# Fitting a helical minibinder to an alcohol dehydrogenase-like domain

A surface that mixes hydrocarbon with charge poses a chemical problem: a binder must cover the nonpolar side chains without stranding polar groups away from water. The site studied here was such a surface, with helical leucines and alanines lying near arginines, tyrosines and exposed backbone. It belonged to an Actinomycetes protein containing an Fe-containing alcohol dehydrogenase-like C-terminal domain.

Target sequence: MRIYSYHKICHVLGGRYDLPHAPTHAVVLPYVLALNAPGAPLAERRIAAALDYPSALEGLQALRAELDAPRALRDYGFDEARIPDAVQAILTEVPDSNPVPVTADNLDRLLRQAWERRIGRTGRVRHRGR

The starting binder, 69 residues long: MDFDKILDRLVEAAPIESEELAEKIRAFKAAKESEDEAEFSLHFLDILAYIINKIFEEEEEEEEEEEEQ

Folding the sequences together gives this model.
Amino acid sequence: MRIYSYHKICHVLGGRYDLPHAPTHAVVLPYVLALNAPGAPLAERRIAAALDYPSALEGLQALRAELDAPRALRDYGFDEARIPDAVQAILTEVPDSNPVPVTADNLDRLLRQAWERRIGRTGRVRHRGR
Amino acid sequence: MDFDKILDRLVEAAPIESEELAEKIRAFKAAKESEDEAEFSLHFLDILAYIINKIFEEEEEEEEEEEEQ
Repeated sequence: MRIYSYHKICHVLGGRYDLPHAPTHAVVLPYVLALNAPGAPLAERRIAAALDYPSALEGLQALRAELDAPRALRDYGFDEARIPDAVQAILTEVPDSNPVPVTADNLDRLLRQAWERRIGRTGRVRHRGR
Repeated sequence: MDFDKILDRLVEAAPIESEELAEKIRAFKAAKESEDEAEFSLHFLDILAYIINKIFEEEEEEEEEEEEQ
């Protein structure tokens, strides 16, 4: 069975840091999608088409906003100070088949985004549904 | 937003017959029927994550076949 970074990240957060399963998965999903999409363009295209959005990430974020999805790991007690430890724990379990190389740098950025709930602007104000 | 329509499109995008997926869909429908909005949202997101990851796994398998040529 192939295991992508999503499963390893969620496994570490749930097991090592005792975060609740469903909220953790919901918070992490968009950032893992953003990390892996460049390495799996057909998968990204299929997801975008299924969601009827120009990109998979835009579709996912629109759905999450409409559902009022769990937003940030800090809301569930994850301490920012533990992010370096979490990065190392996840790297030790690096997936064999991840579409994009997982590095300490990109994993640190992923976890900080998931902790903060920040949806980055790319120089413009964008309004996603709700 | 029509979540039933979106669910149908997601299932078509990842035509995977799985008891695990069927269980998640049943949980989603039960939460919808009981009008429990928090459970409804979490179950839908659980289905979404499951299908998204299966689509990524499927592309990896296809890339492996192409590399063999």

All structures and binding outcomes here came from computation, not experiment. The binder met the target mainly through helices 1 and 3. Each candidate was compared with the working design, the best found up to that point. Residues belong to the binder unless assigned to the target.

## F56->A and E58->K

These changes probably impaired binding, by prediction. In helix 3, F56 had nestled among target Y4, L33, N36, A37, A40, A43 and I47, whereas alanine only grazed the surface. K58 gave up the salt bridge from E58 to target R46. Either loss could have contributed.

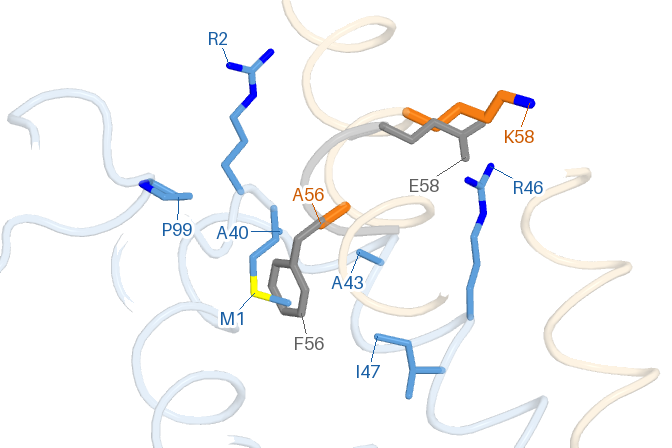
F56->A and E58->K near target A40, A43, R46 and I47, with old side chains gray, new ones orange and target residues blue. Only one of the repeated predictions is pictured each time, with dashes for its possible hydrogen bonds; the description keeps to bonds found in a majority of the models.

## L10->K and F44->N

This pair appeared to impair predicted binding severely. L10 in helix 1 had rested on target A50 and L51, and F44 in helix 3 on target L63 and L67. The candidate could not be placed reliably, so any explanation is an inference: polar side chains were presumably poor covers for these nonpolar patches.

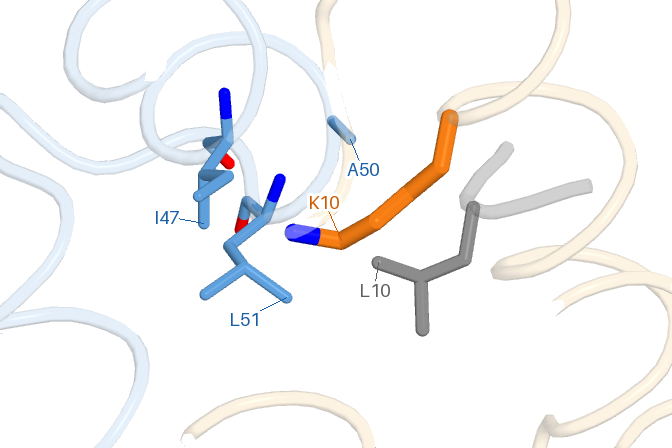
L10->K, overlaid on the earlier design's pose, beside target I47, A50 and L51.

## N53->V and E60->N

This variant was predicted to bind much like the working design, which was retained. V53 kept the contact with target Y6 and added target I3. N60 exchanged a salt bridge to target R2 for backbone hydrogen bonds with target M1, perhaps an even trade.

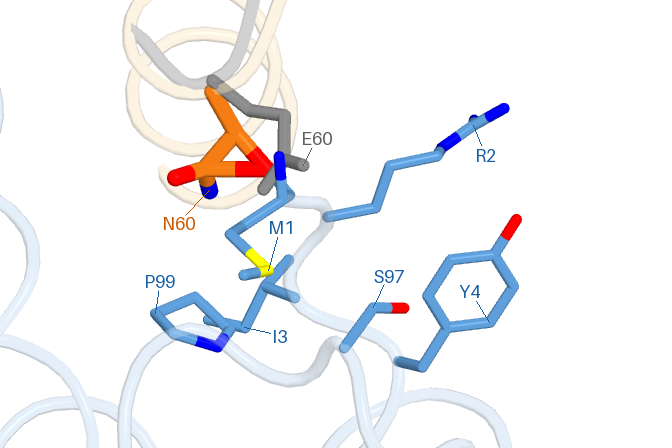
E60->N with target M1, R2, I3 and Y4.

## L45->M and E57->D

In terms of predicted binding, these changes brought neither gain nor loss. Methionine preserved the leucine's contacts with target A26, L67 and A69 and also reached target R64. The shorter D57 left target Y4 and formed a salt bridge with target R2. Neither change was kept.

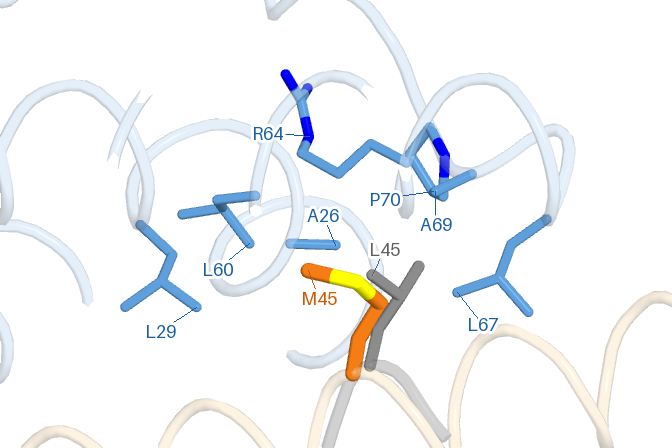
L45->M among target A26, R64, L67 and A69.

## E60->I and E63->R

The prediction was that these changes probably improved binding. Both lay late in helix 3. I60 gave up the salt bridge to target R2 and settled against target I3, Y4, S97 and P99. R63 hydrogen-bonded to the backbone of target G39, which E63 had only brushed, and N53 gained a hydrogen bond to target Y4.

Isoleucine plausibly covered these loops better than glutamate, while arginine supplied the donor that a backbone carbonyl needs. Their separate effects were unknown, and both entered the working design.

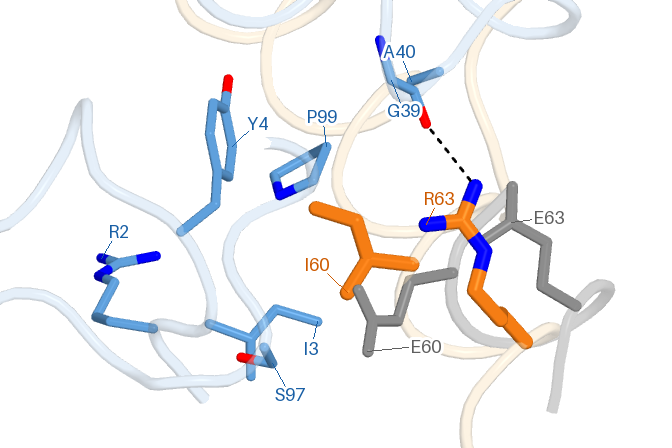
E60->I and E63->R with target I3, Y4, G39, S97 and P99.

## N53->M and I55->V

This pair appeared to have little effect on modelled binding and was not adopted. M53 lost the hydrogen bond to target Y4 but lay against target I3 and Y6. Valine, though smaller than isoleucine, still reached target A43, R46 and I47.

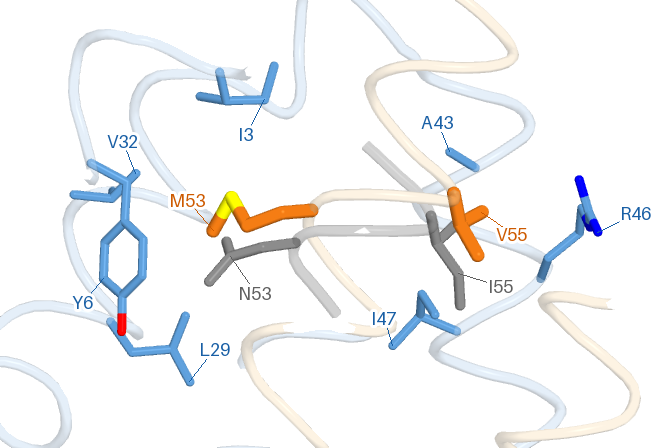
N53->M and I55->V with target I3, Y6, A43, R46 and I47.

## F44->L and A49->V

This variant was a weaker predicted binder than the working design. L44 held target L67 but no longer reached target L63, and nearby F40 and S41 lost interactions with target L67. V49 pressed against target Y6 and H25, where alanine had made little contact. The smaller residue at 44 or the bulkier one at 49 may have unsettled helix 3.

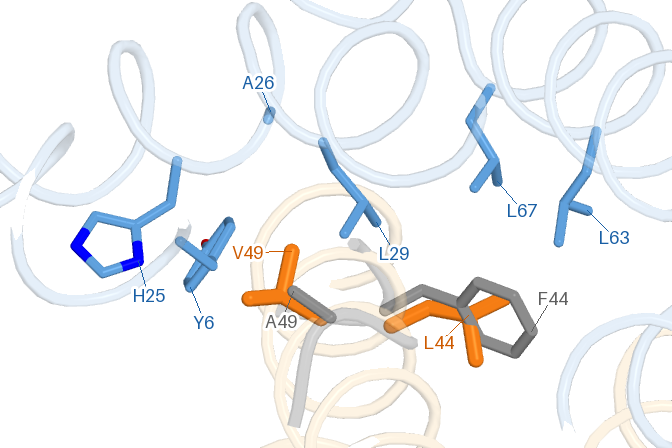
F44->L and A49->V with target Y6, H25, L63 and L67.

## D46->F and E59->A

For predicted binding, this candidate was level with the working design and did not replace it. Neither residue at position 46 engaged the target consistently. A59 lost the glutamate's hydrogen bonds to the backbone of target L42 and A43. Those bonds may have been worth little, since water can satisfy exposed backbone too.

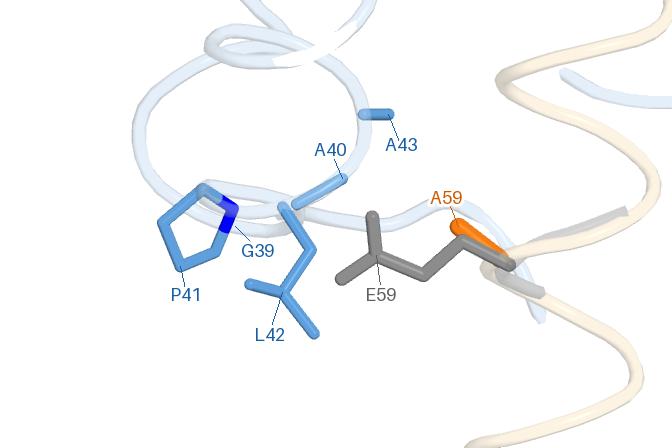
E59->A beside target A40, L42 and A43.

## S41->A and L48->A

These changes probably improved binding, according to the prediction, and both were carried forward. A41 still touched target L67 but lacked the serine's hydrogen bond to its backbone. A48 lost the leucine's contacts with target L60 and L63. Elsewhere, L42 gained target A22 and L45 gained target R64.

The contacts did not readily explain the gain. Alanine favors helices, and smaller side chains may have let helix 3 seat differently.

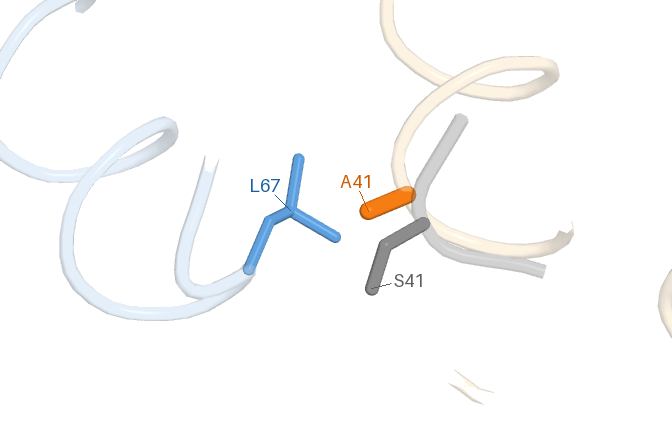
S41->A beside target L67.

## F44->V and L45->M

This pair appeared to impair predicted binding and was dropped. V44, like leucine before it, touched target L67 but missed target L63. M45 added contacts with target A26 and A69. Because methionine had been tolerated in an earlier candidate, the missing phenyl ring was the likelier cause.

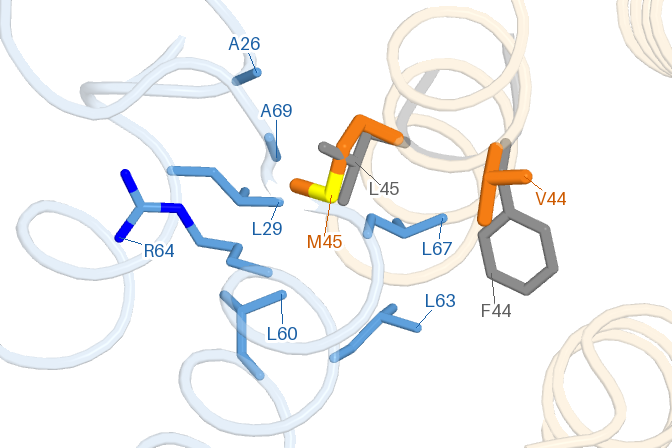
F44->V and L45->M with target A26, L63, R64, L67 and A69.

## R9->N and I55->V

The modelled binding of this variant was about that of the working design, which stayed in place. In helix 1, R9 had hydrogen-bonded to the backbone of target A49 and A50, and asparagine, also a donor, kept the latter bond. V55 again preserved the isoleucine's partners.

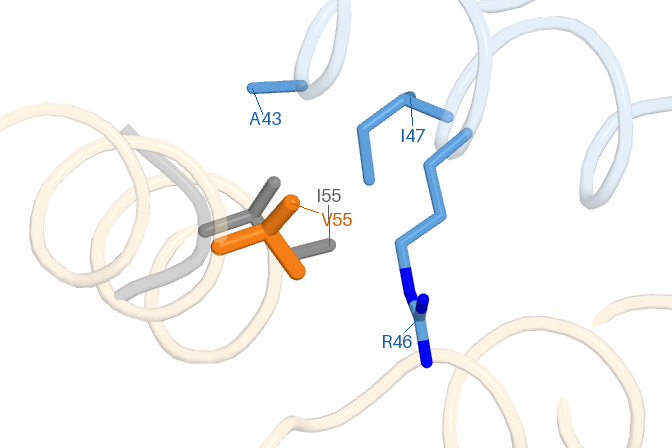
I55->V against target A43, R46 and I47.

## K54->T and E64->D

In predicted binding, this was no real step in either direction, and neither change was kept. K54 had only skimmed target M1, and threonine found no lasting partner. D64 lost the salt bridge from E64 to target R2, suggesting that this ion pair at the edge of the interface contributed little.

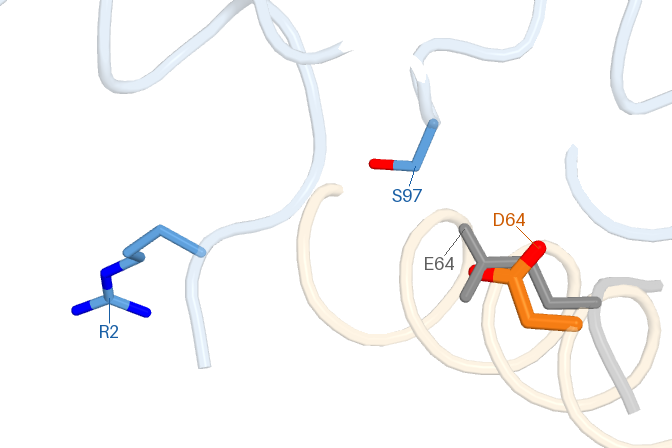
E64->D near target R2 and S97.

## F3->Y and I55->V

These changes probably weakened binding, as modelled. In helix 1, F3 had lain against target L63, E66 and L67; tyrosine kept the leucines but lost the glutamate. V55 retained its usual contacts and had been tolerated in other pairs, so suspicion fell on the added hydroxyl, which is costly to withdraw from water.

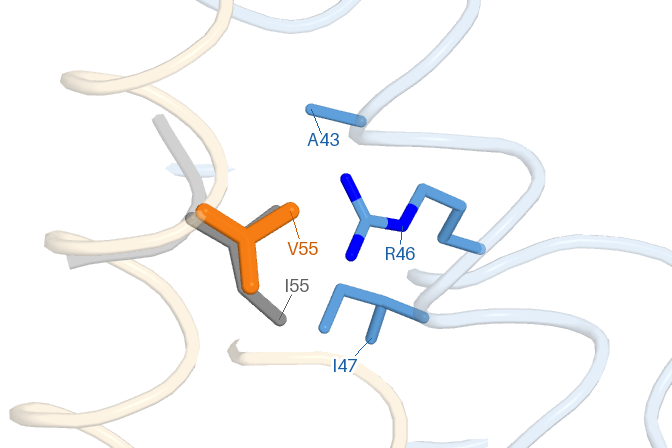
I55->V with target A43, R46 and I47.

## I55->E and E58->Y

This pair appeared to leave predicted binding unchanged and was set aside. Y58 lost the salt bridge to target R46, but E55 formed one while still lying against target A43 and I47. The acid had in effect moved by a helical turn, which may explain the even result.

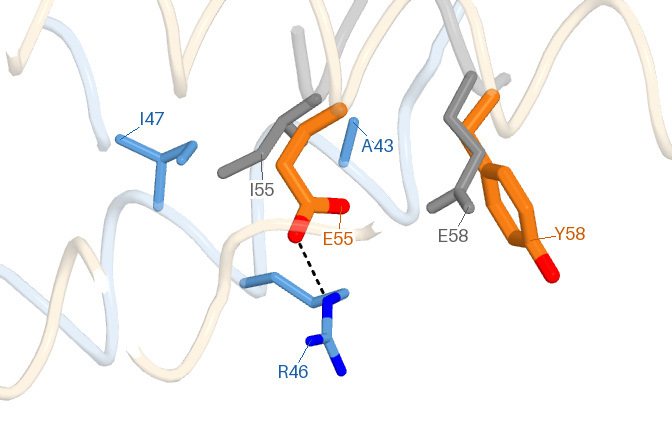
I55->E and E58->Y with target A43, R46 and I47.

## L10->P and I52->V

This variant was predicted to be a far weaker binder than the working design. P10 lost target L51, and neighboring R9 lost target A50. Proline lacks the amide hydrogen that a helix needs, so it may have distorted helix 1. In helix 3, V52 kept target I47 but fell short of target L33, a possible further cost.

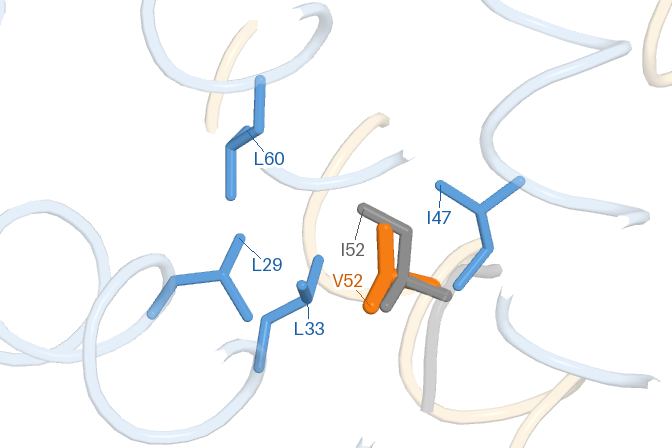
I52->V with target L29, L33, I47 and L60.

## F56->V and E57->R

In terms of predicted binding, these changes were a step backward. Of the phenylalanine's partners, valine retained only target Y4. R57 lost target Y4 and placed a positive charge beside target R2. Repulsion may have contributed, but the result also agreed with the alanine candidate in suggesting that position 56 needed bulk.

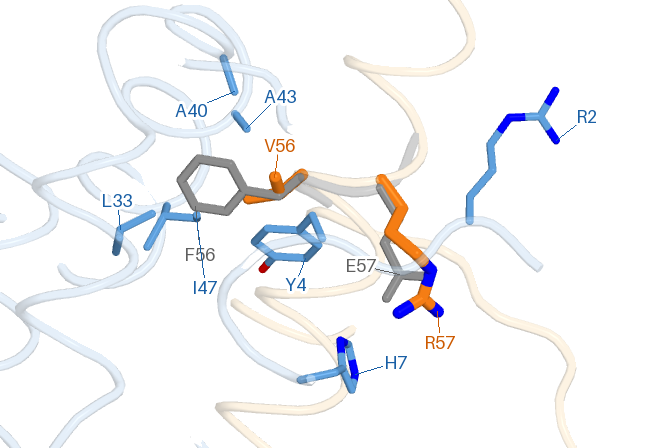
F56->V and E57->R with target R2, Y4, L33, A40, A43 and I47.

## F3->Y and E57->Q

This pair probably impaired modelled binding and was not kept. Y3 retained the phenylalanine's partners this time, but L10 lost target L51 and F44 lost target L67. Q57 moved from target R2 and Y4 to target M1. Tyrosine had now accompanied another decline, although the lost charge at 57 could also have mattered.

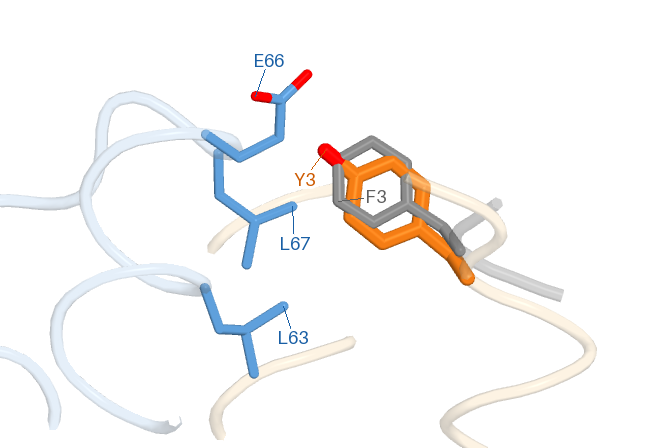
F3->Y against target L63, E66 and L67.

## The resulting design

The best design overall carried S41->A, L48->A, E60->I and E63->R. It was predicted to bind far better than the starting binder, with a confidently modelled interface.

Final sequence: MDFDKILDRLVEAAPIESEELAEKIRAFKAAKESEDEAEFALHFLDIAAYIINKIFEEEIEEREEEEEQ

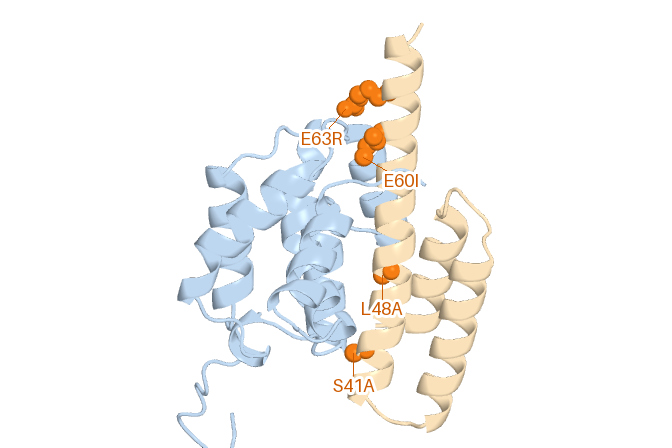
The final complex, with the target pale blue, the binder pale orange and side chains that differ from the start as orange spheres.

## What this target wants from a binder

The predictions favored large nonpolar side chains at a few positions: F56 in the hollow bounded by target Y4, L33, A40 and I47; F44 and F3 over target L63 and L67; and L10 against target L51. I52 and L45 extended this nonpolar face. Because changes always came in pairs, these assignments remain inferences.

Around that core, the predictions favored alanines at 41 and 48, and isoleucine at 60 together with arginine at 63, facing the target's loops. Positions 9, 53, 55, 59 and 64 tolerated substitution. An acid near target R46 seemed able to sit at either 55 or 58, while salt bridges to target R2 looked dispensable.

The changes to avoid, on the same computed evidence, were smaller residues at 44 or 56, lysine or proline at 10, and tyrosine at 3. Positive charges at 57 and 58, near the target's arginines, were also suspect, though each was tried only alongside the loss of F56.